Reading a nanobody interface, side chain by side chain

A phenylalanine projects from a helix of our target, a winged helix-turn-helix transcriptional regulator from Enterobacteriaceae, with a tyrosine beside it and an arginine one turn away. What should a nanobody offer such a surface? None of these binders has been made or tested, and every structure and outcome is computed.

Target: MAEGAKILGDRWVLLILREAFYGVTRFETMQTHTHITRQTLTTRLKTMTEMGLLRKVPYREAGARERYEYVLTDKS

Starting nanobody: QVQLQESGGGLVQAGGSLRLSCAASGSGFGDYEVGWYRQAPGKEREFVAGIDDDGNTTYADSVKGRFTISRDNDTVYLQMNSLKPEDTAVYYCAALSIDTGGSFQFDFYWGQGTQVTVSS

Computed backbone of the complex, before any changes:
Amino acid sequence: MAEGAKILGDRWVLLILREAFYGVTRFETMQTHTHITRQTLTTRLKTMTEMGLLRKVPYREAGARERYEYVLTDKS
Amino acid sequence: QVQLQESGGGLVQAGGSLRLSCAASGSGFGDYEVGWYRQAPGKEREFVAGIDDDGNTTYADSVKGRFTISRDNDTVYLQMNSLKPEDTAVYYCAALSIDTGGSFQFDFYWGQGTQVTVSS
């Protein structure tokens, strides 16, 4: 099983991580809760995905286009 | 550092109840925020419930009104009532500590999981 590690982040990474920890997976909800600008949130989600903290997962609501969620990985 | 061990899983009939425990060893939970996640076969791991160091709770919509999370210093509990077959999954405890005071560091831990099976 994955064990935790102390990892250095920035303020925005920490805010996003806490959102994800409590089950917020969607961009718009993260933005609303954190007040991070769209540009910064986009950049940080990309970085956190590349670091392996998050996984980008496709989803589709009935009648809607495919969208993406960002979910915590078992890697820390 | 903290080590997490889940217990309390098992087989239960629909409509029944189970109580899961997540025990912390080492330094205990301290100011960690603690959550329960679950993963059914073929599905992504999903958030179930969380509790912060002040005792504020958060629940996934699918379990609101049926599940209750609580904590003391060394243990976090998940009371699961009115269980449905859809609740069948491996349940994982997770702990998060973040430091916003200038260093911007975090620790994140997963437990090993406990199986919950709800028969119809």

Numbering runs sequentially along each chain, without an antibody scheme, and substitutions are always in the binder. At the start, binder Y37, F47, A94, L96 and F108 surround target F21, while E33 in CDR1 meets target R18 and Y22. The binder's CDR3 loop also runs alongside a target loop, pairing its backbone with I7 and G9. Each variant is compared with the parent sequence, the best design so far.

1. Does V34L+D99S+F106Y weaken or strengthen predicted binding? It weakens it greatly. In CDR3, F106 lies against target I7, L14, L17 and L53 and makes a backbone hydrogen bond with I7. In a shifted pose, Y106 keeps only L53 and reaches target T73 and K75. A hydroxyl may be unwelcome among those hydrophobic side chains, though the two peripheral substitutions could contribute.

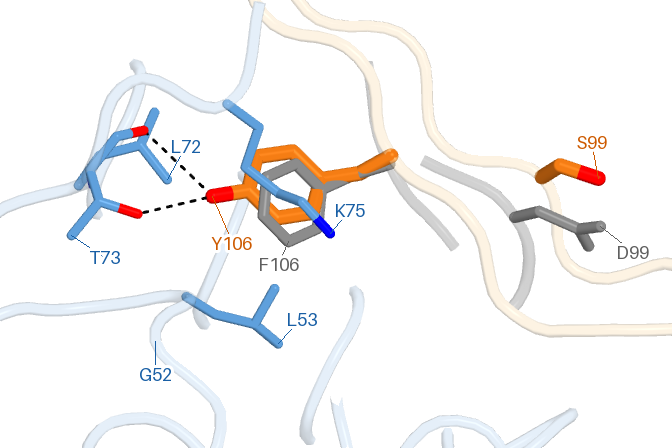
F106Y and D99S near target L53, T73 and K75, with the old binder laid onto the new pose, old side chains gray, new ones orange and target residues blue. The close-ups each come from a single predicted structure, whose polar contacts are dashed; some don't hold up in repeat predictions, and the text doesn't count them.

2. Could you check whether E33W+L96I+Y109S gives the target a stronger partner than the parent sequence? No, the prediction is a weaker one. W33 rests on target L14, R18 and F21 but gives up the salt bridge to R18 and the hydrogen bond to Y22. I96 also loses target R18, and S109 only grazes target E3 and G4. The new packing apparently cannot repay these losses.

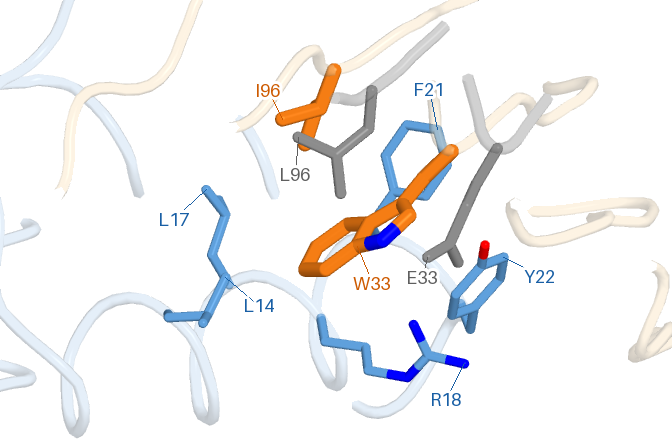
E33W and L96I beside target L17, R18, F21 and Y22.

3. Can you tell me whether L96F+T100I+S103D leaves binding better or worse? Worse, as modelled. F96 trades target L17 for Y22, and I100 picks up target L15. Next to the new D103, binder F104 loses its backbone bond to target G9 and Q105 leaves target L8, suggesting that the pairing of the two loops is disturbed.

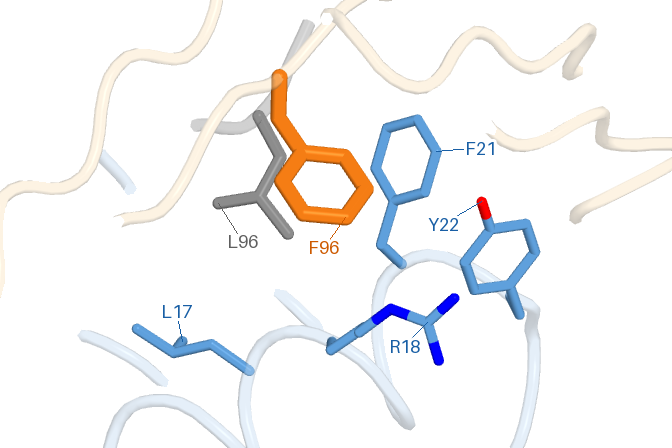
L96F among target L17, R18, F21 and Y22.

4. Does E33D+I98L+Q105S weaken or strengthen binding? It strengthens predicted binding, and this variant becomes the parent sequence. The shorter D33 keeps the salt bridge to target R18 and the hydrogen bond to Y22, and now also touches F21. L98 still meets target L14 and R18, and S105 still meets target K6 and L8. A snugger fit at the helix is plausible, but no single substitution can claim the gain.

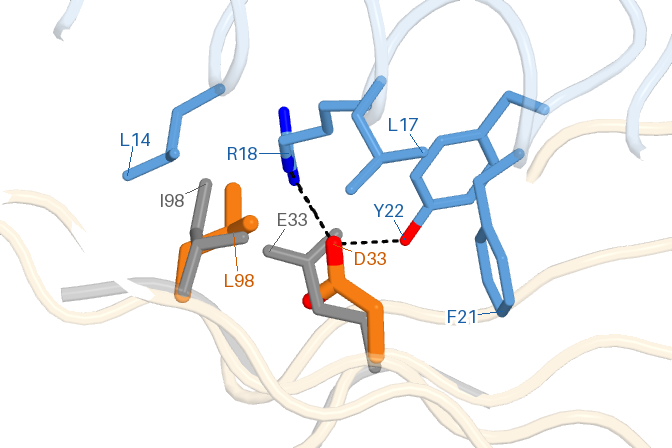
E33D and I98L facing target L14, R18, F21 and Y22.

5. Would G35A+A94L+D99M give the target a stronger partner? No, an equivalent one by prediction, so the parent sequence stays. A35 and L94 both press on target F21, while binder F108 moves from target F21 and L72 to L53. M99 remains peripheral. The added bulk seems to exchange one contact for another.

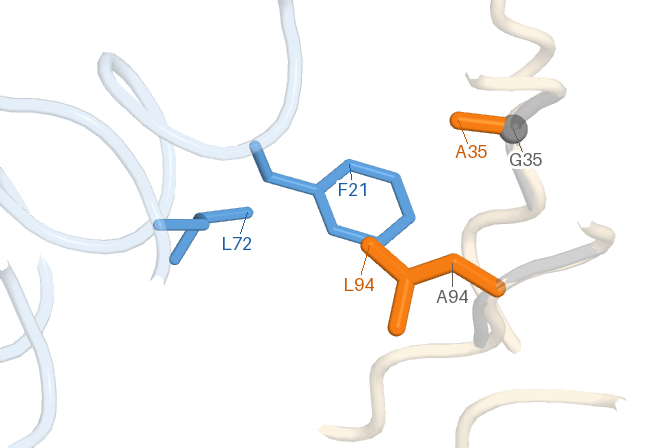
A94L and G35A near target F21 and L72.

6. Does V34I+T58I+A94W leave the nanobody binding better or worse? Much worse, the prediction says. W94 spans target F21 and Y22, but binder D33 loses target F21, L96 loses target L17, and F104 loses target L14. I58 still meets target Y22, and I34 has no lasting contact. Although new contacts form elsewhere, the large indole may crowd its neighbors out of place.

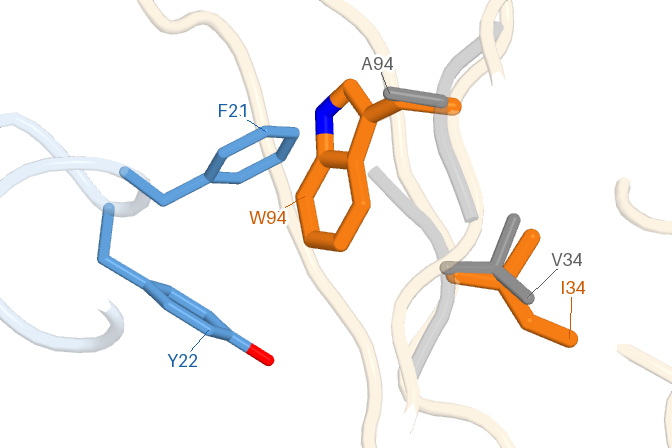
A94W and V34I near target F21 and Y22, with the old binder laid onto the new pose.

7. Will D52S+S103D+F104I weaken or strengthen binding? It is predicted to weaken it. In CDR2, D52 forms a second salt bridge to target R18, which S52 exchanges for a backbone hydrogen bond to target Y22. I104 keeps the partners of the ring it replaces, and D103 touches target L8. The lost charge pair is a reasonable suspect, though the lost ring may matter too.

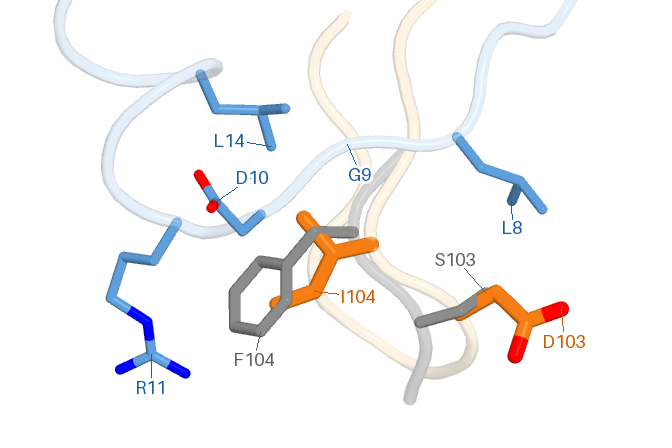
F104I and S103D along target L8, G9, R11 and L14.

8. Could you check whether G35D+T58P+D99N makes a stronger partner? No, a far weaker one is predicted, with no reliable arrangement of the complex to inspect. In the parent sequence, G35 sits close to target F21 and T58 lies against target Y22. A carboxylate beside that phenyl ring could be costly to bury, and proline could distort the binder's strand.

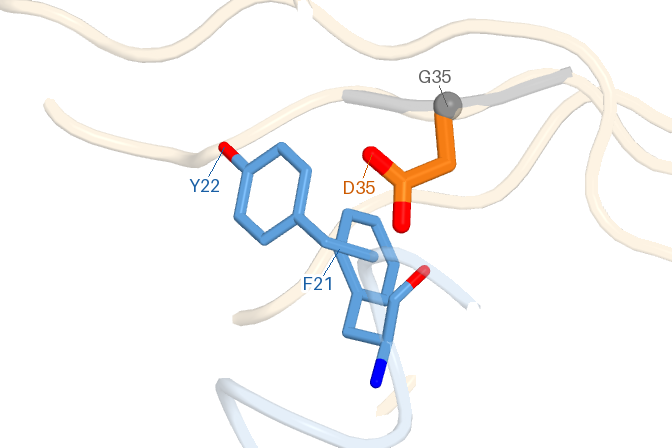
G35D near target F21 and Y22, with the variant laid onto the earlier pose.

9. Can you tell me whether D33W+G35Y+I51Q leaves binding better or worse? Far worse in the computation, which again gives no trustworthy placement. W33 cannot supply the charge that D33 offers target R18. Binder G35 and I51 only brush target F21 and Y22, respectively, and two large rings in CDR1 may exceed the space there.

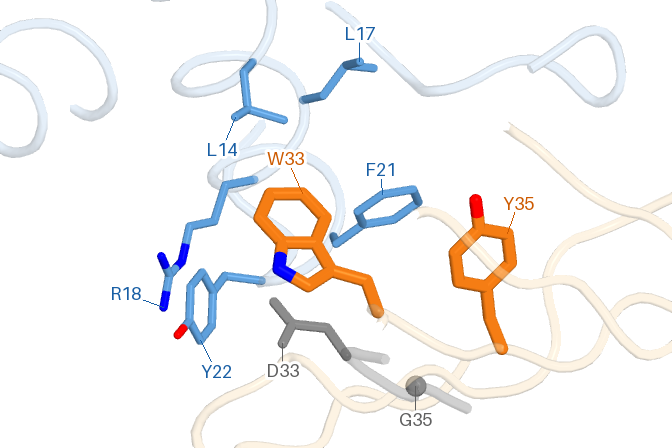
D33W and G35Y with target R18, F21 and Y22.

10. Does G50F+I51F+F106T weaken or strengthen binding? It sharply weakens predicted binding and leaves the pose uncertain. Threonine is probably too small and polar to replace F106 among target I7, L17 and L53. The two new CDR2 rings might also obstruct target Y22, and we cannot separate these effects.

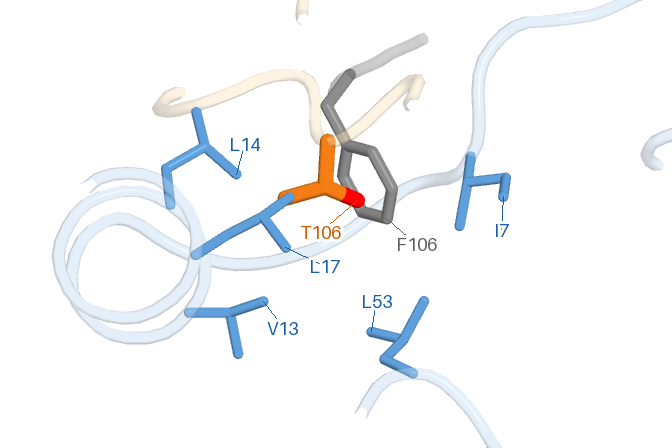
F106T near target I7, L17 and L53, with the variant laid onto the earlier pose.

11. Does D33Y+L96I+F104Y give the target a stronger partner? No, a much weaker one, as modelled. Y33 lies against target R18, F21 and Y22 without the salt bridge or hydrogen bond, and I96 lets go of target L17. Y104 preserves the contacts of F104, so suspicion falls mainly on the other two substitutions.

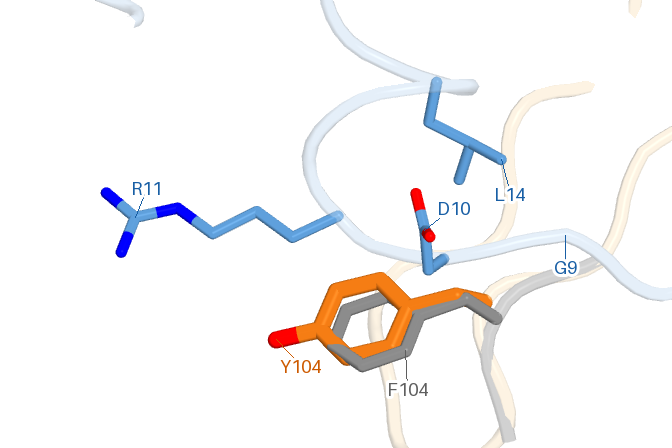
F104Y beside target G9, D10, R11 and L14.

12. Is binding better or worse with D33Q+G35F+I51L? It is predicted to be far worse. Q33 keeps the hydrogen bond to target Y22, but a neutral amide cannot form a salt bridge with target R18. F35 reaches target F21 and Y22 as binder A94 loses F21, and L51 stays marginal. Lost charge and crowding are both plausible causes.

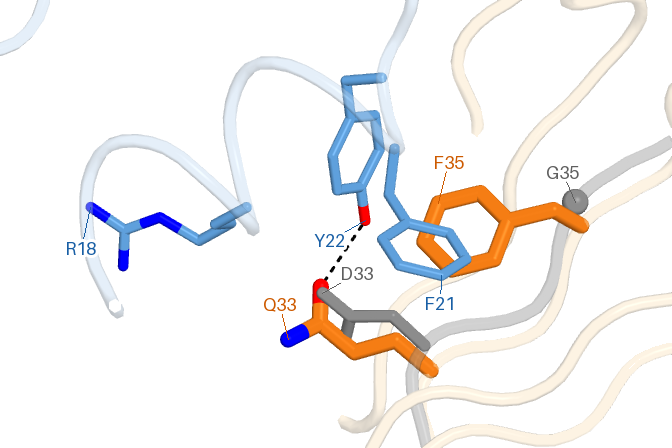
D33Q and G35F facing target R18, F21 and Y22.

13. Does A94L+S97K+L98P weaken or strengthen binding? It weakens it in the model. L94 still meets target F21, but P98 only skims target L14 and R18, where leucine fits closely, and K97 adds little. Binder F104 also slips off target R11 and L14. Proline may both remove useful surface and reshape CDR3.

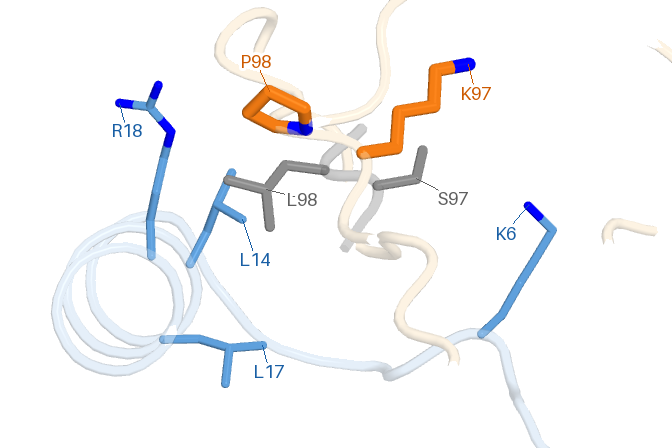
L98P and S97K near target K6, L14 and R18.

14. Could you check whether D33E+L98F+T100H makes a stronger partner? No, the computed partner is far weaker. Yet E33 keeps the polar bonds to target R18 and Y22, F98 keeps target L14 and R18, and H100 loses only a glancing touch. The contacts do not explain so large a drop.

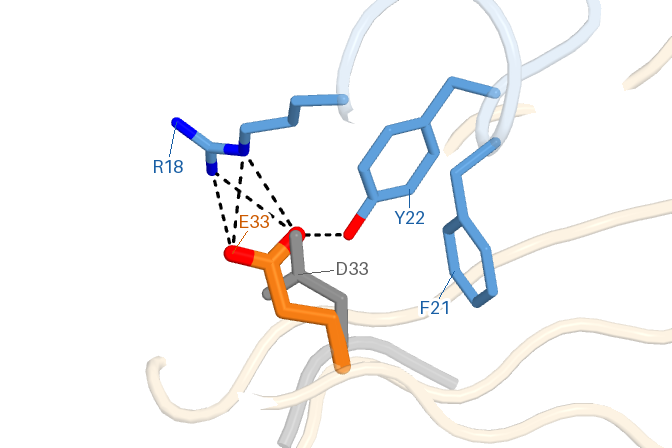
D33E beside target R18, F21 and Y22.

15. Would you say D33A+F104M+F106K leaves binding better or worse? Much worse by prediction, with no dependable pose. Alanine removes an acid facing target R18, methionine replaces the ring lying on target R11 and L14, and lysine brings charge to the hydrophobic patch of target I7, L17 and L53. Any of these could hurt.

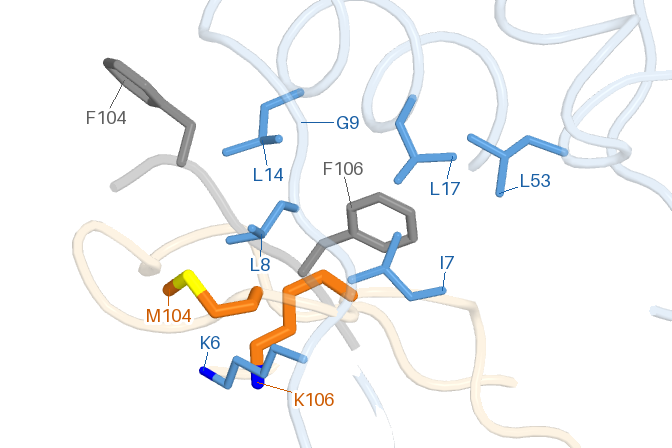
F104M and F106K near target I7, L14, L17 and L53, with the variant laid onto the earlier pose.

16. Does S97L+F104Y+D107E weaken or strengthen binding? It strengthens modelled binding, and all three substitutions pass into the parent sequence. Y104 keeps the backbone bond to target G9 and the packing on D10, R11 and L14. E107 touches target K6 as D107 does, and L97 has no persistent partner. These unchanged contacts leave the gain unexplained, but they support the idea that Y104 is not the trouble in variant 11.

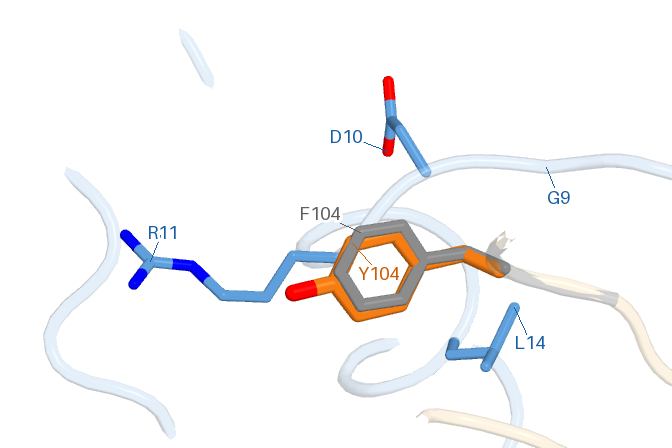
F104Y against target G9, D10, R11 and L14.

17. Would D33L+G50Y+Y104Q give the target a stronger partner? No, a far weaker one is expected. Target R18 loses both salt bridges, from binder positions 33 and 52. Y50 meets target Y22 while binder T58 leaves it. Q104 gains a hydrogen bond to the backbone of target R11 but loses D10 and L14. The new contacts seem poor compensation for the lost charge pairs and ring.

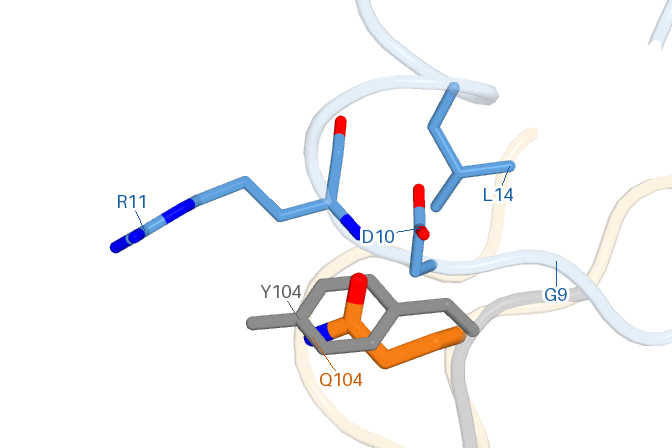
Y104Q beside target G9, D10, R11 and L14.

18. Can you tell me whether G28S+D53P+N56T leaves binding better or worse? Neither; predicted binding looks about equal, and the parent sequence is kept. None of these positions holds a lasting contact with the target, before or after. Binder I51 and D52 gain backbone hydrogen bonds to target Y22, without evident benefit.

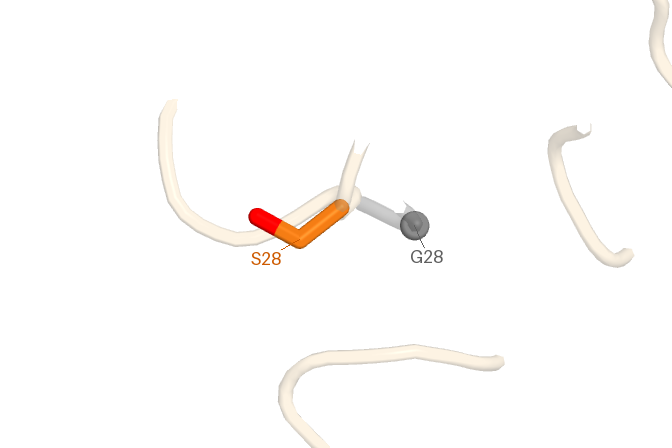
G28S, with no target residue near enough to be drawn.

19. Does G35D+Y104E+F106Y weaken or strengthen binding? It greatly weakens predicted binding, and no credible pose emerges. D35 would put charge beside target F21, E104 would replace a ring with an acid near target D10, and Y106 would add a hydroxyl to the hydrophobic patch. G35D and F106Y each appear in an earlier steep decline, though never alone.

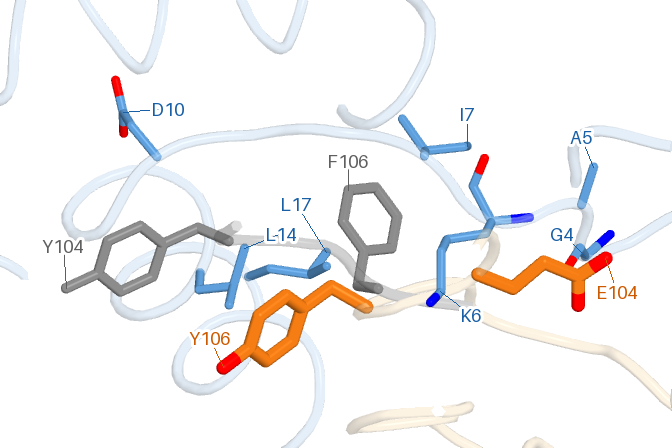
F106Y and Y104E near target I7, D10, L14 and L17, with the variant laid onto the earlier pose.

The best design overall is variant 16, which carries E33D+S97L+I98L+F104Y+Q105S+D107E relative to the start. It is predicted to bind better than the starting nanobody, and its interface is modelled with confidence.

Final nanobody: QVQLQESGGGLVQAGGSLRLSCAASGSGFGDYDVGWYRQAPGKEREFVAGIDDDGNTTYADSVKGRFTISRDNDTVYLQMNSLKPEDTAVYYCAALLLDTGGSYSFEFYWGQGTQVTVSS

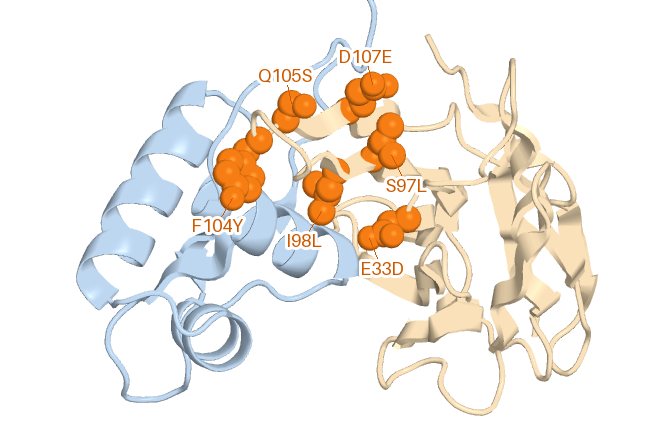
The whole final complex, with the target pale blue, the binder pale orange and the side chains that differ from the start as orange spheres.

So what does this target want from a binder? At the helix, the predictions favor aspartates at binder positions 33 and 52, both paired with target R18, with D33 also hydrogen-bonded to target Y22. They favor leucines at binder 96 and 98 to cover target L14, L17 and F21. Around target F21 and Y22, small residues at binder 35, 50 and 94 suffice, and alanine at 35 with leucine at 94 is tolerated without gain.

Along the target loop, the predictions favor backbone pairing with I7 and G9, a tyrosine or phenylalanine at binder 104, and phenylalanine at binder 106. The framework contributes too, with Y37 and W110 hydrogen-bonded to the target backbone and E44 paired with target R55, though no variant changes them.

The predictions disfavor removing either acid, placing charge or a large ring beside target F21, proline or phenylalanine at binder 98, and polar side chains at binder 106. Because the substitutions always come in groups, each of these preferences remains an inference.